The binder covers a largely helical surface of a HalX domain-containing protein from Halobacteria. Two helical stretches present a few leucines among charged and polar side chains, and a neighbouring loop adds an acidic edge. The binder is an antibody Fv that initially meets this surface mainly through its light chain.

Target sequence: MLFDEVTDLIDDHSRDELESQLTELRDEQEELAAGYDVESLDEFREQLAEENFSAAELRERRNVIATWEAINTELGLVKHALQLYDDVVELSSPRTDSHSTLA

Starting design: VH: QVQLQQPGTELVKPGASVKLSCKASGYTFTDYDMHWVKQRPGQGLEWIGHINPGSGDTNYNEKFKRMATLTVDKSSSTAYMQLSSLTSEDSAVYYCARASGTTVSVLDYWGQGTSVTVSS VL: EIQMTQTTSSLSASLGDRVTISCRASQDINELLNWYQQKPDGTVKLLIYYSDIPHSGVPSRFSGSGSGTDYSLTISNLEQEDIATYFCQQWRRTPWTFGGGTKLEIK

A model of the two together, with the target as the first chain:
Amino acid sequence: MLFDEVTDLIDDHSRDELESQLTELRDEQEELAAGYDVESLDEFREQLAEENFSAAELRERRNVIATWEAINTELGLVKHALQLYDDVVELSSPRTDSHSTLA
Amino acid sequence: QVQLQQPGTELVKPGASVKLSCKASGYTFTDYDMHWVKQRPGQGLEWIGHINPGSGDTNYNEKFKRMATLTVDKSSSTAYMQLSSLTSEDSAVYYCARASGTTVSVLDYWGQGTSVTVSS
Amino acid sequence: EIQMTQTTSSLSASLGDRVTISCRASQDINELLNWYQQKPDGTVKLLIYYSDIPHSGVPSRFSGSGSGTDYSLTISNLEQEDIATYFCQQWRRTPWTFGGGTKLEIK
Repeated sequence: MLFDEVTDLIDDHSRDELESQLTELRDEQEELAAGYDVESLDEFREQLAEENFSAAELRERRNVIATWEAINTELGLVKHALQLYDDVVELSSPRTDSHSTLA
Repeated sequence: QVQLQQPGTELVKPGASVKLSCKASGYTFTDYDMHWVKQRPGQGLEWIGHINPGSGDTNYNEKFKRMATLTVDKSSSTAYMQLSSLTSEDSAVYYCARASGTTVSVLDYWGQGTSVTVSS
Repeated sequence: EIQMTQTTSSLSASLGDRVTISCRASQDINELLNWYQQKPDGTVKLLIYYSDIPHSGVPSRFSGSGSGTDYSLTISNLEQEDIATYFCQQWRRTPWTFGGGTKLEIK
């Protein structure tokens, strides 16, 4: 599952496009941190557990957590795609020495 | 192909100013922040600051804010760093380096450096 | 200001060896760390960014690792061209700061 998502990213995007996505995701992550005056999602969760918020505020902050988790997950996938990019591209290169006749 | 061209040497007297150049080619100059880095023997590398060539916005290491001024000339794709009131402690190699994006400090291409010597 | 420490200033190794260069941050830098190679002629190249992502075209014998405050660059199967000084650099907080460098010599 995770490996398939990483190889799909490499298949669908150039290295430059993935580096651009990495930058955008990092910027979004920093915007969330700055917007709530925290350093991380973990700190944001700690604030939620420690402070008295209205029901409306709790709902909004739970939506922020879901968004932040999605950003962190995608950032991790893009990072792995960049780590593996040259290896996956090399393995996908056209070759004339395939021996598919035995399968 | 990305290239950052810097002059090789500058000789300067104490108390004077110098303006170092970094001519960029092989990419869209205004899309990438330009950083400046100082290297003294035995002191390693020190980040001086960076400039967004599109907006002109700068950010400085506080240590260098009093003596360094970063500018760009968009028409010639050239970044400049002016160093003022030089002392012997300012004798160093000064690099320009391009960031890979406007919000990150991943310095993916570097100039060859300009060796500045401050002596009487 | 975040201080970056490369405790080993000089390393001597043989061709074909595996070496590991360490870099420690004075506080958590969340993997926002780069490695640079400076050749004896002064030429500087990016090797690794974001702790463990290789820059395009960097040989696979270079790899990065680490998290939190402790990071390392590993060079396997040393080649003559790897004679250089290696610097780490953090980009978590301004001012961006560099380690003191580790000079690699081959005997």

All structures and effects on binding are computational estimates, and none is measured. Binder residues are marked heavy or light and numbered sequentially along each chain; residues without a chain label belong to the target.

The first candidate carries light Arg92Asn, replacing a CDR-L3 arginine that forms a salt bridge with target Glu39. The modelled interface deteriorates. The variant cannot be placed reliably, but a neutral amide cannot form that bridge, which may explain the loss.

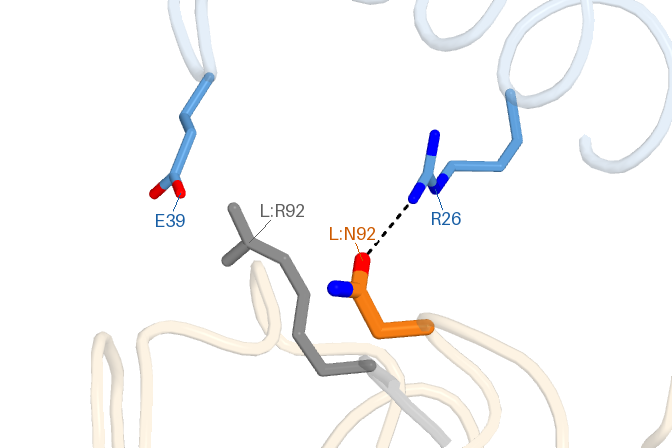
Light Arg92Asn is shown with target Arg26 and Glu39, with the old side chain gray, the new one orange and target residues blue. Only one of the repeated predictions is pictured each time, with dashes for its possible hydrogen bonds; the text follows the consensus of the predictions, so the two can differ.

The next candidate combines light Tyr50Arg, Asp52Leu and His55Gly in CDR-L2. Light Tyr50 rests on Leu22 and hydrogen-bonds through its backbone to Lys79, light Asp52 pairs with Lys79 and hydrogen-bonds to Gln83, and light His55 has no stable contact. The combination is predicted to be deleterious, and no dependable pose emerges. Removing an acid and adding a base near Lys79 is a plausible cause.

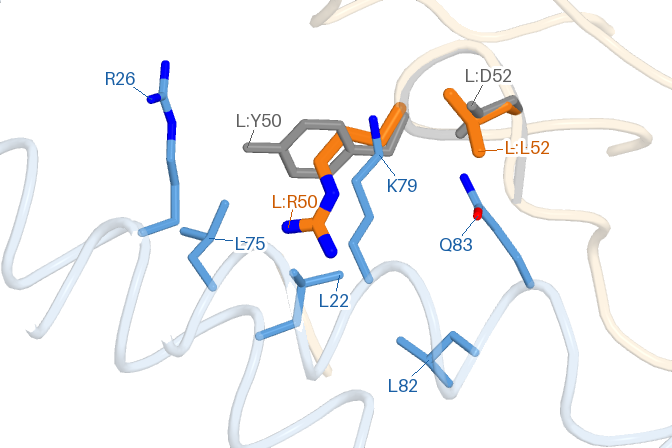
Light Tyr50Arg and Asp52Leu are overlaid on the earlier pose beside target Leu22, Lys79 and Gln83.

Light Arg92Lys puts a different base in place of the arginine paired with Glu39. The replacement is predicted to be neutral, and the starting design remains the running best. The lysine forms a salt bridge with Glu30 instead. Set against the asparagine result, this suggests that positive charge matters more here than the choice of acidic partner.

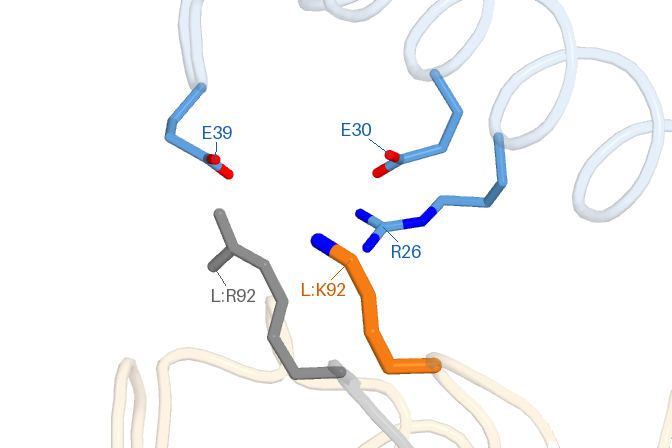
Light Arg92Lys is shown with target Arg26, Glu30 and Glu39.

Light Ile53Tyr replaces a side chain lying against Lys79 and Leu82. The calculation disfavors it and leaves the binding geometry uncertain. The aromatic ring may be too large for the space that isoleucine fills.

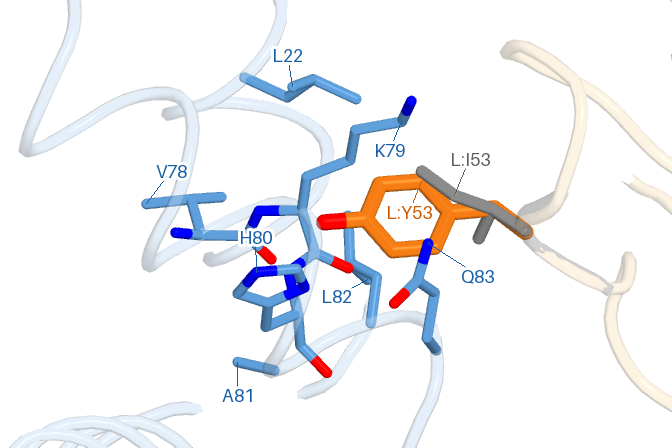
Light Ile53Tyr is overlaid on the earlier pose near target Lys79 and Leu82.

Light Tyr49Ala and Ser56Phe alter a framework tyrosine that lies against and hydrogen-bonds to Glu19, and a serine that contacts Arg15. Together they are predicted to be harmful. The new contacts cannot be assigned; either losing the tyrosine's ring and hydroxyl or adding bulk near Arg15 could be responsible.

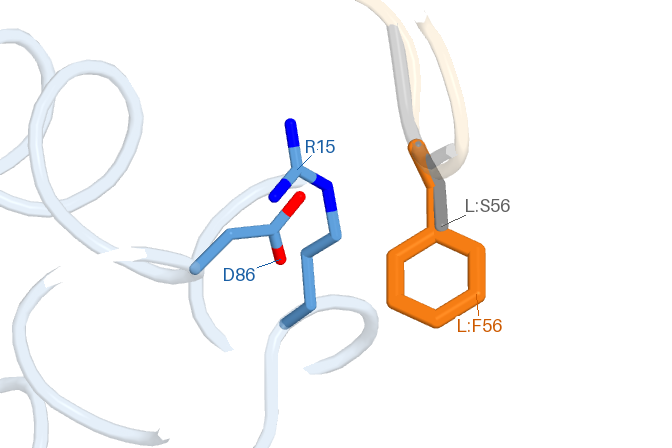
Light Ser56Phe is overlaid on the earlier pose with target Arg15 and Asp86.

Light His55Gln changes a CDR-L2 residue with no persistent target contact. The modelled interface improves greatly, and this candidate becomes the running best. The glutamine only grazes Arg15, while light Arg92 gains a hydrogen bond to the backbone of Glu39. These small changes do not readily explain so large a gain, which may reflect how the light chain is seated.

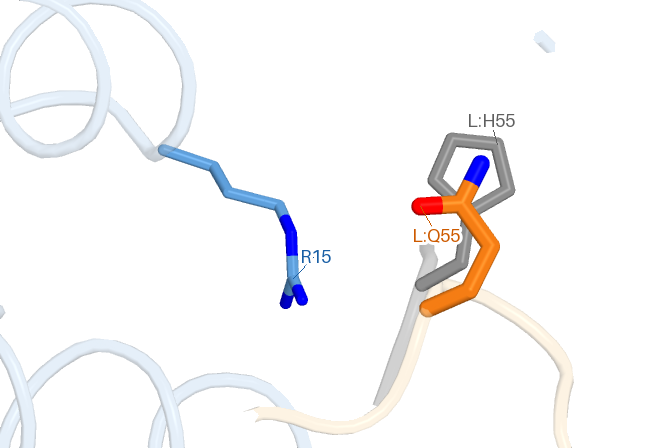
Light His55Gln is shown with target Arg15.

Heavy Gly101Asn and Thr103Leu lie in CDR-H3, where the glycine has no stable contact and the threonine just reaches Thr23. The pair is predicted to be beneficial and joins light His55Gln in the running best. Heavy Leu103 settles against Glu19, whereas heavy Asn101 finds no steady partner. The added packing may help, although neither replacement is tested alone.

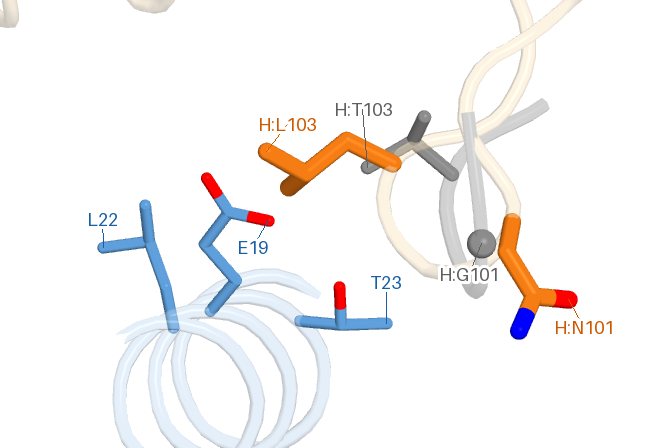
Heavy Thr103Leu and Gly101Asn are shown with target Glu19, Leu22 and Thr23.

Light Leu32Thr, Tyr50Val and Arg92Lys come next. In the running best, light Leu32 contacts Arg26, light Tyr50 lies against Leu22, Arg26 and Lys79, and light Arg92 pairs with Glu30 and Glu39. This candidate is disfavored by the calculation. The threonine scarcely reaches Arg26, the valine keeps the backbone bond to Lys79 but packs only against Arg26, and the lysine pairs only with Glu30. Light Asn30 and Arg93 also lose their links to Glu30, so reduced packing and a thinner polar network probably both contribute.

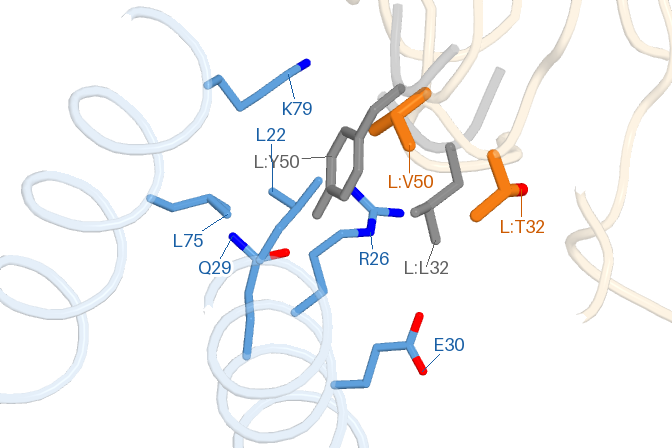
Light Tyr50Val and Leu32Thr are shown with target Leu22, Arg26 and Lys79.

Heavy Thr102Glu accompanies light Glu31Arg and Arg92Lys. The threonine contacts Glu19 and bonds through its backbone to Thr23, light Glu31 pairs with Lys79, and light Arg92 bridges Glu30 and Glu39. The modelled interface deteriorates sharply, with no reliable placement. Charge repulsion is a likely reason, since the candidate puts an acid near Glu19 and a base near Lys79.

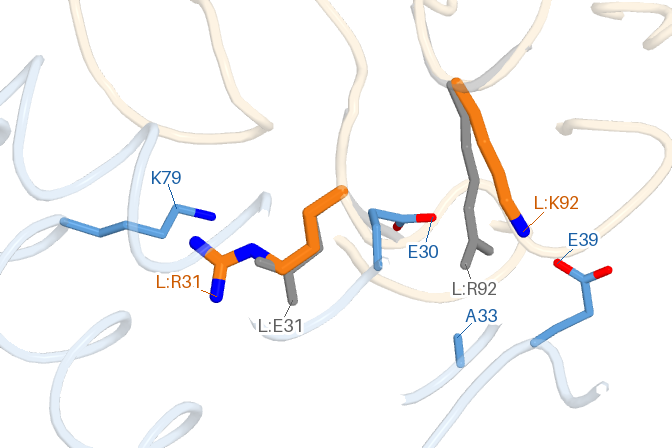
Light Arg92Lys and Glu31Arg are overlaid on the earlier pose with target Glu30, Glu39 and Lys79.

Heavy Leu103Lys, light Glu31Tyr and light Tyr50Leu replace, respectively, the leucine against Glu19, an acid paired with Lys79 and the ring spanning Leu22, Arg26 and Lys79. The set is predicted to be strongly deleterious. Its contacts are unresolved, but giving up both a salt bridge and aromatic packing around Lys79 could account for the result.

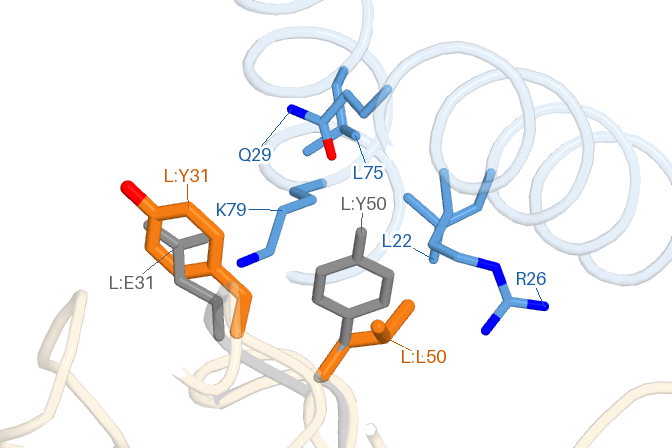
Light Tyr50Leu and Glu31Tyr are overlaid on the earlier pose near target Leu22, Arg26 and Lys79.

Light Tyr50Ser, Asp52Gln and Pro54Asp change the same ring, the aspartate engaging Lys79 and Gln83, and a proline that rests on Gln83 and bonds through its backbone to Arg15. The calculation strongly disfavors this candidate and yields no trustworthy pose. Serine offers little packing surface, and removing the proline may loosen CDR-L2.

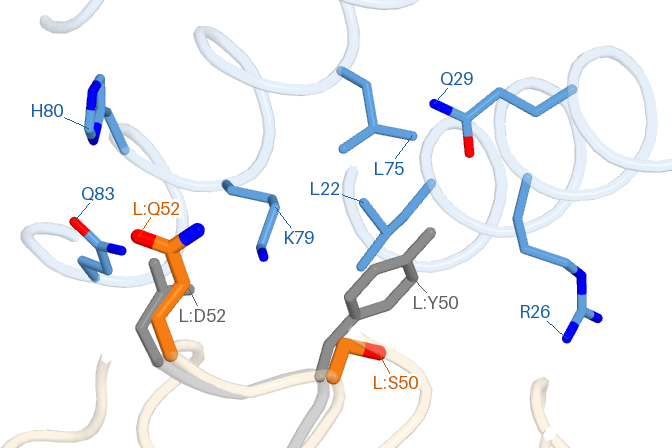
Light Tyr50Ser and Asp52Gln are overlaid on the earlier pose with target Leu22, Arg26, Lys79 and Gln83.

Light Pro54Tyr and Arg92Asp affect the proline beside Arg15 and Gln83 and the arginine paired with Glu30 and Glu39. They are predicted to be very harmful. The binding geometry is uncertain, but aspartate would be expected to repel both glutamates; the proline replacement may add a cost of its own.

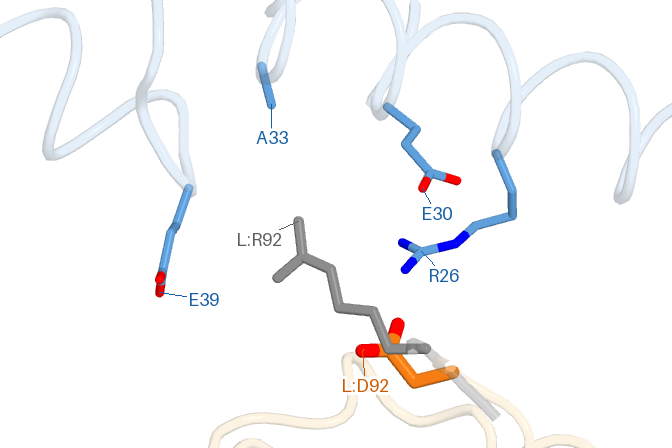
Light Arg92Asp is shown with target Arg26, Glu30, Ala33 and Glu39.

Heavy Val106Gly is combined with light Glu31Asp and Asp52Asn. The valine has no lasting target contact, both acids pair with Lys79, and light Asp52 also hydrogen-bonds to Gln83. The modelled interface improves, and all three replacements enter the running best. Light Asp31 keeps the salt bridge, light Asn52 bonds through its backbone to Gln83, and light Ser51 gains a hydrogen bond to Lys79. Heavy Val104 now rests on Thr23, while heavy Leu103 leaves Glu19. Lys79 thus appears not to need an acid at light position 52, although the gain cannot be assigned to one replacement.

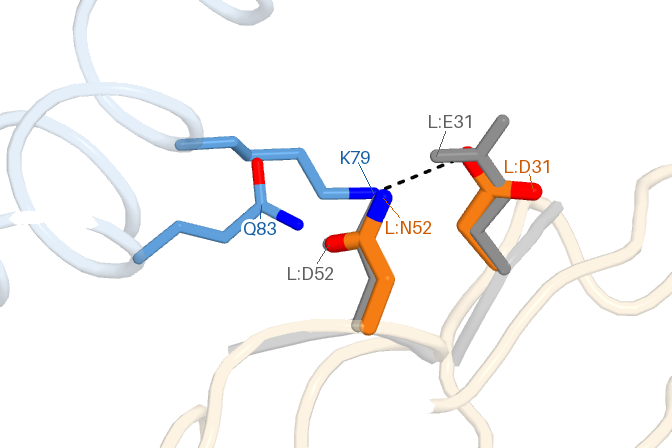
Light Asp52Asn and Glu31Asp are shown with target Lys79 and Gln83.

Light Asn30Ser and Tyr49Trp replace an asparagine hydrogen-bonded to Gln29 and Glu30 and the tyrosine bonded to Glu19. The pair is predicted to be deleterious. Tryptophan contacts Glu19 and Leu22 without the hydrogen bond, and serine merely brushes Arg26. Light Arg92 loses its bond to the Glu39 backbone and lies near the like-charged Arg26, while light Arg93 loses its bridge to Glu30. The extra packing apparently does not repay the lost polar contacts.

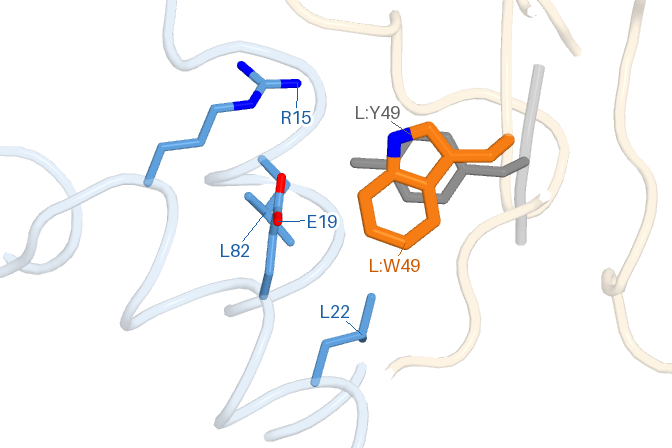
Light Tyr49Trp is shown with target Arg15, Glu19, Leu22 and Leu82.

Light Asp28Asn and Tyr50Ile change an aspartate at the fringe of Glu39 and Ser40 and the ring lying against Leu22, Arg26 and Lys79. The modelled interface deteriorates markedly. The asparagine still skims Glu39, but isoleucine retains only Leu22, and the hydrogen bonds from light positions 50 and 51 to Lys79 disappear. Loss of the ring is the likelier cause, though it is not isolated.

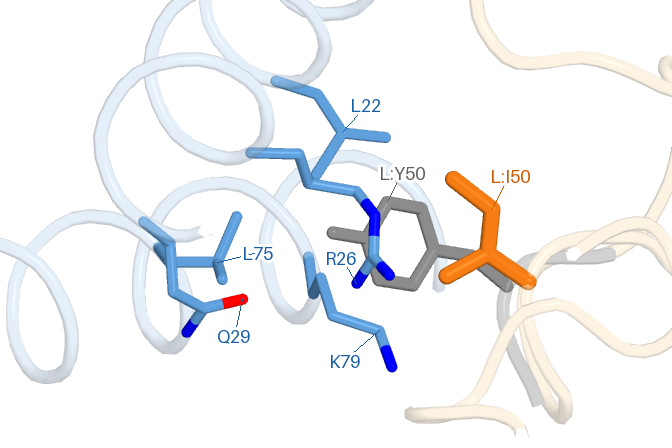
Light Tyr50Ile is shown with target Leu22, Arg26 and Lys79.

Light Ile53Phe, Ser56Gln and Arg93His involve the isoleucine against Lys79 and Leu82, a serine now hydrogen-bonded to Asp86, and an arginine paired with Glu30 and Glu39. This candidate is strongly disfavored by the calculation and cannot be positioned with confidence. Phenylalanine may crowd the site, as proposed for tyrosine, and a mostly uncharged histidine is probably a poor partner for the glutamates.

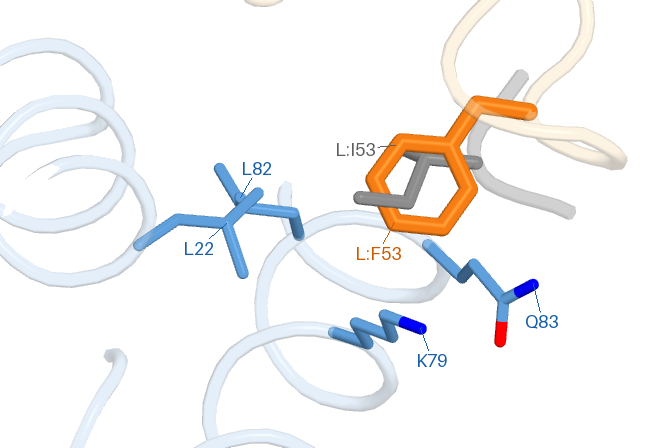
Light Ile53Phe is shown with target Leu22, Lys79, Leu82 and Gln83.

Heavy Val104Met comes with light Gln27Thr and Pro54Arg. The valine rests on Thr23, the glutamine lightly touches Glu39, and the proline lies against Gln83. The combination is predicted to be highly deleterious. Methionine only grazes Thr23 and Arg26, threonine has no steady contact, and arginine makes a backbone hydrogen bond to Arg15 in place of the proline's packing. Light Asn52 gains packing against Gln83, but light Arg93 loses Glu30. The compact valine and proline may simply fit better than long, flexible side chains.

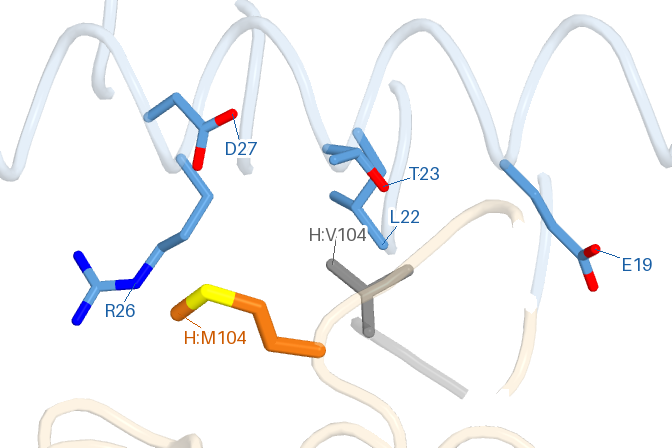
Heavy Val104Met is shown with target Glu19, Thr23 and Arg26.

Light Tyr50Asp, Ser51Tyr and Asn52Leu replace the ring across Leu22, Arg26 and Lys79, the serine bonded to Lys79, and the asparagine whose backbone bonds to Gln83. The modelled interface deteriorates severely. Aspartate forms salt bridges with Arg26 and Lys79 but leaves Leu22, the new tyrosine hardly reaches Lys79, and leucine lies against Lys79 and Gln83. The new charge pairs seem not to compensate for the aromatic packing and hydrogen bonds lost from this loop.

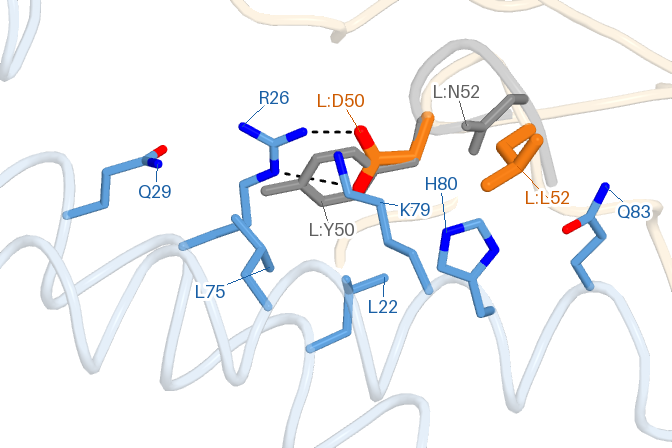
Light Tyr50Asp and Asn52Leu are shown with target Leu22, Arg26, Lys79 and Gln83.

The best design overall carries heavy Gly101Asn, Thr103Leu and Val106Gly with light Glu31Asp, Asp52Asn and His55Gln. Its interface is modelled with confidence and is strongly favored over that of the starting design.

Final design: VH: QVQLQQPGTELVKPGASVKLSCKASGYTFTDYDMHWVKQRPGQGLEWIGHINPGSGDTNYNEKFKRMATLTVDKSSSTAYMQLSSLTSEDSAVYYCARASNTLVSGLDYWGQGTSVTVSS VL: EIQMTQTTSSLSASLGDRVTISCRASQDINDLLNWYQQKPDGTVKLLIYYSNIPQSGVPSRFSGSGSGTDYSLTISNLEQEDIATYFCQQWRRTPWTFGGGTKLEIK

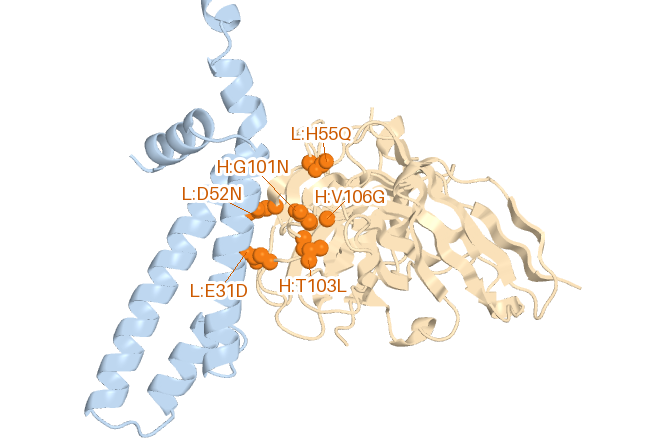
The final complex is shown with the target pale blue, the binder pale orange and side chains that differ from the start as orange spheres.

Against this target, the predictions favor an interface centred on CDR-L2, with tyrosine at light 50 across Leu22, Arg26 and Lys79, isoleucine at light 53 against Lys79 and Leu82, and proline at light 54 against Gln83. Lys79 is suited by an acid at light 31 and a small hydrogen-bonding residue at light 51, while Glu30 and Glu39 are matched by positive charge at light 92 and 93. Light Asn30, Tyr49 and Ser56 supply the surrounding hydrogen bonds, and the compact heavy Thr102 and Val104 cover Thr23. Glutamine at light 55 is the only replacement favored in isolation, despite making little contact.

The predictions disfavor aromatic bulk at light 53 and loss of positive charge at light 92. They also argue against removing the ring at light 50, or placing like charges beside Glu19 or Lys79, although that evidence comes only from combined replacements.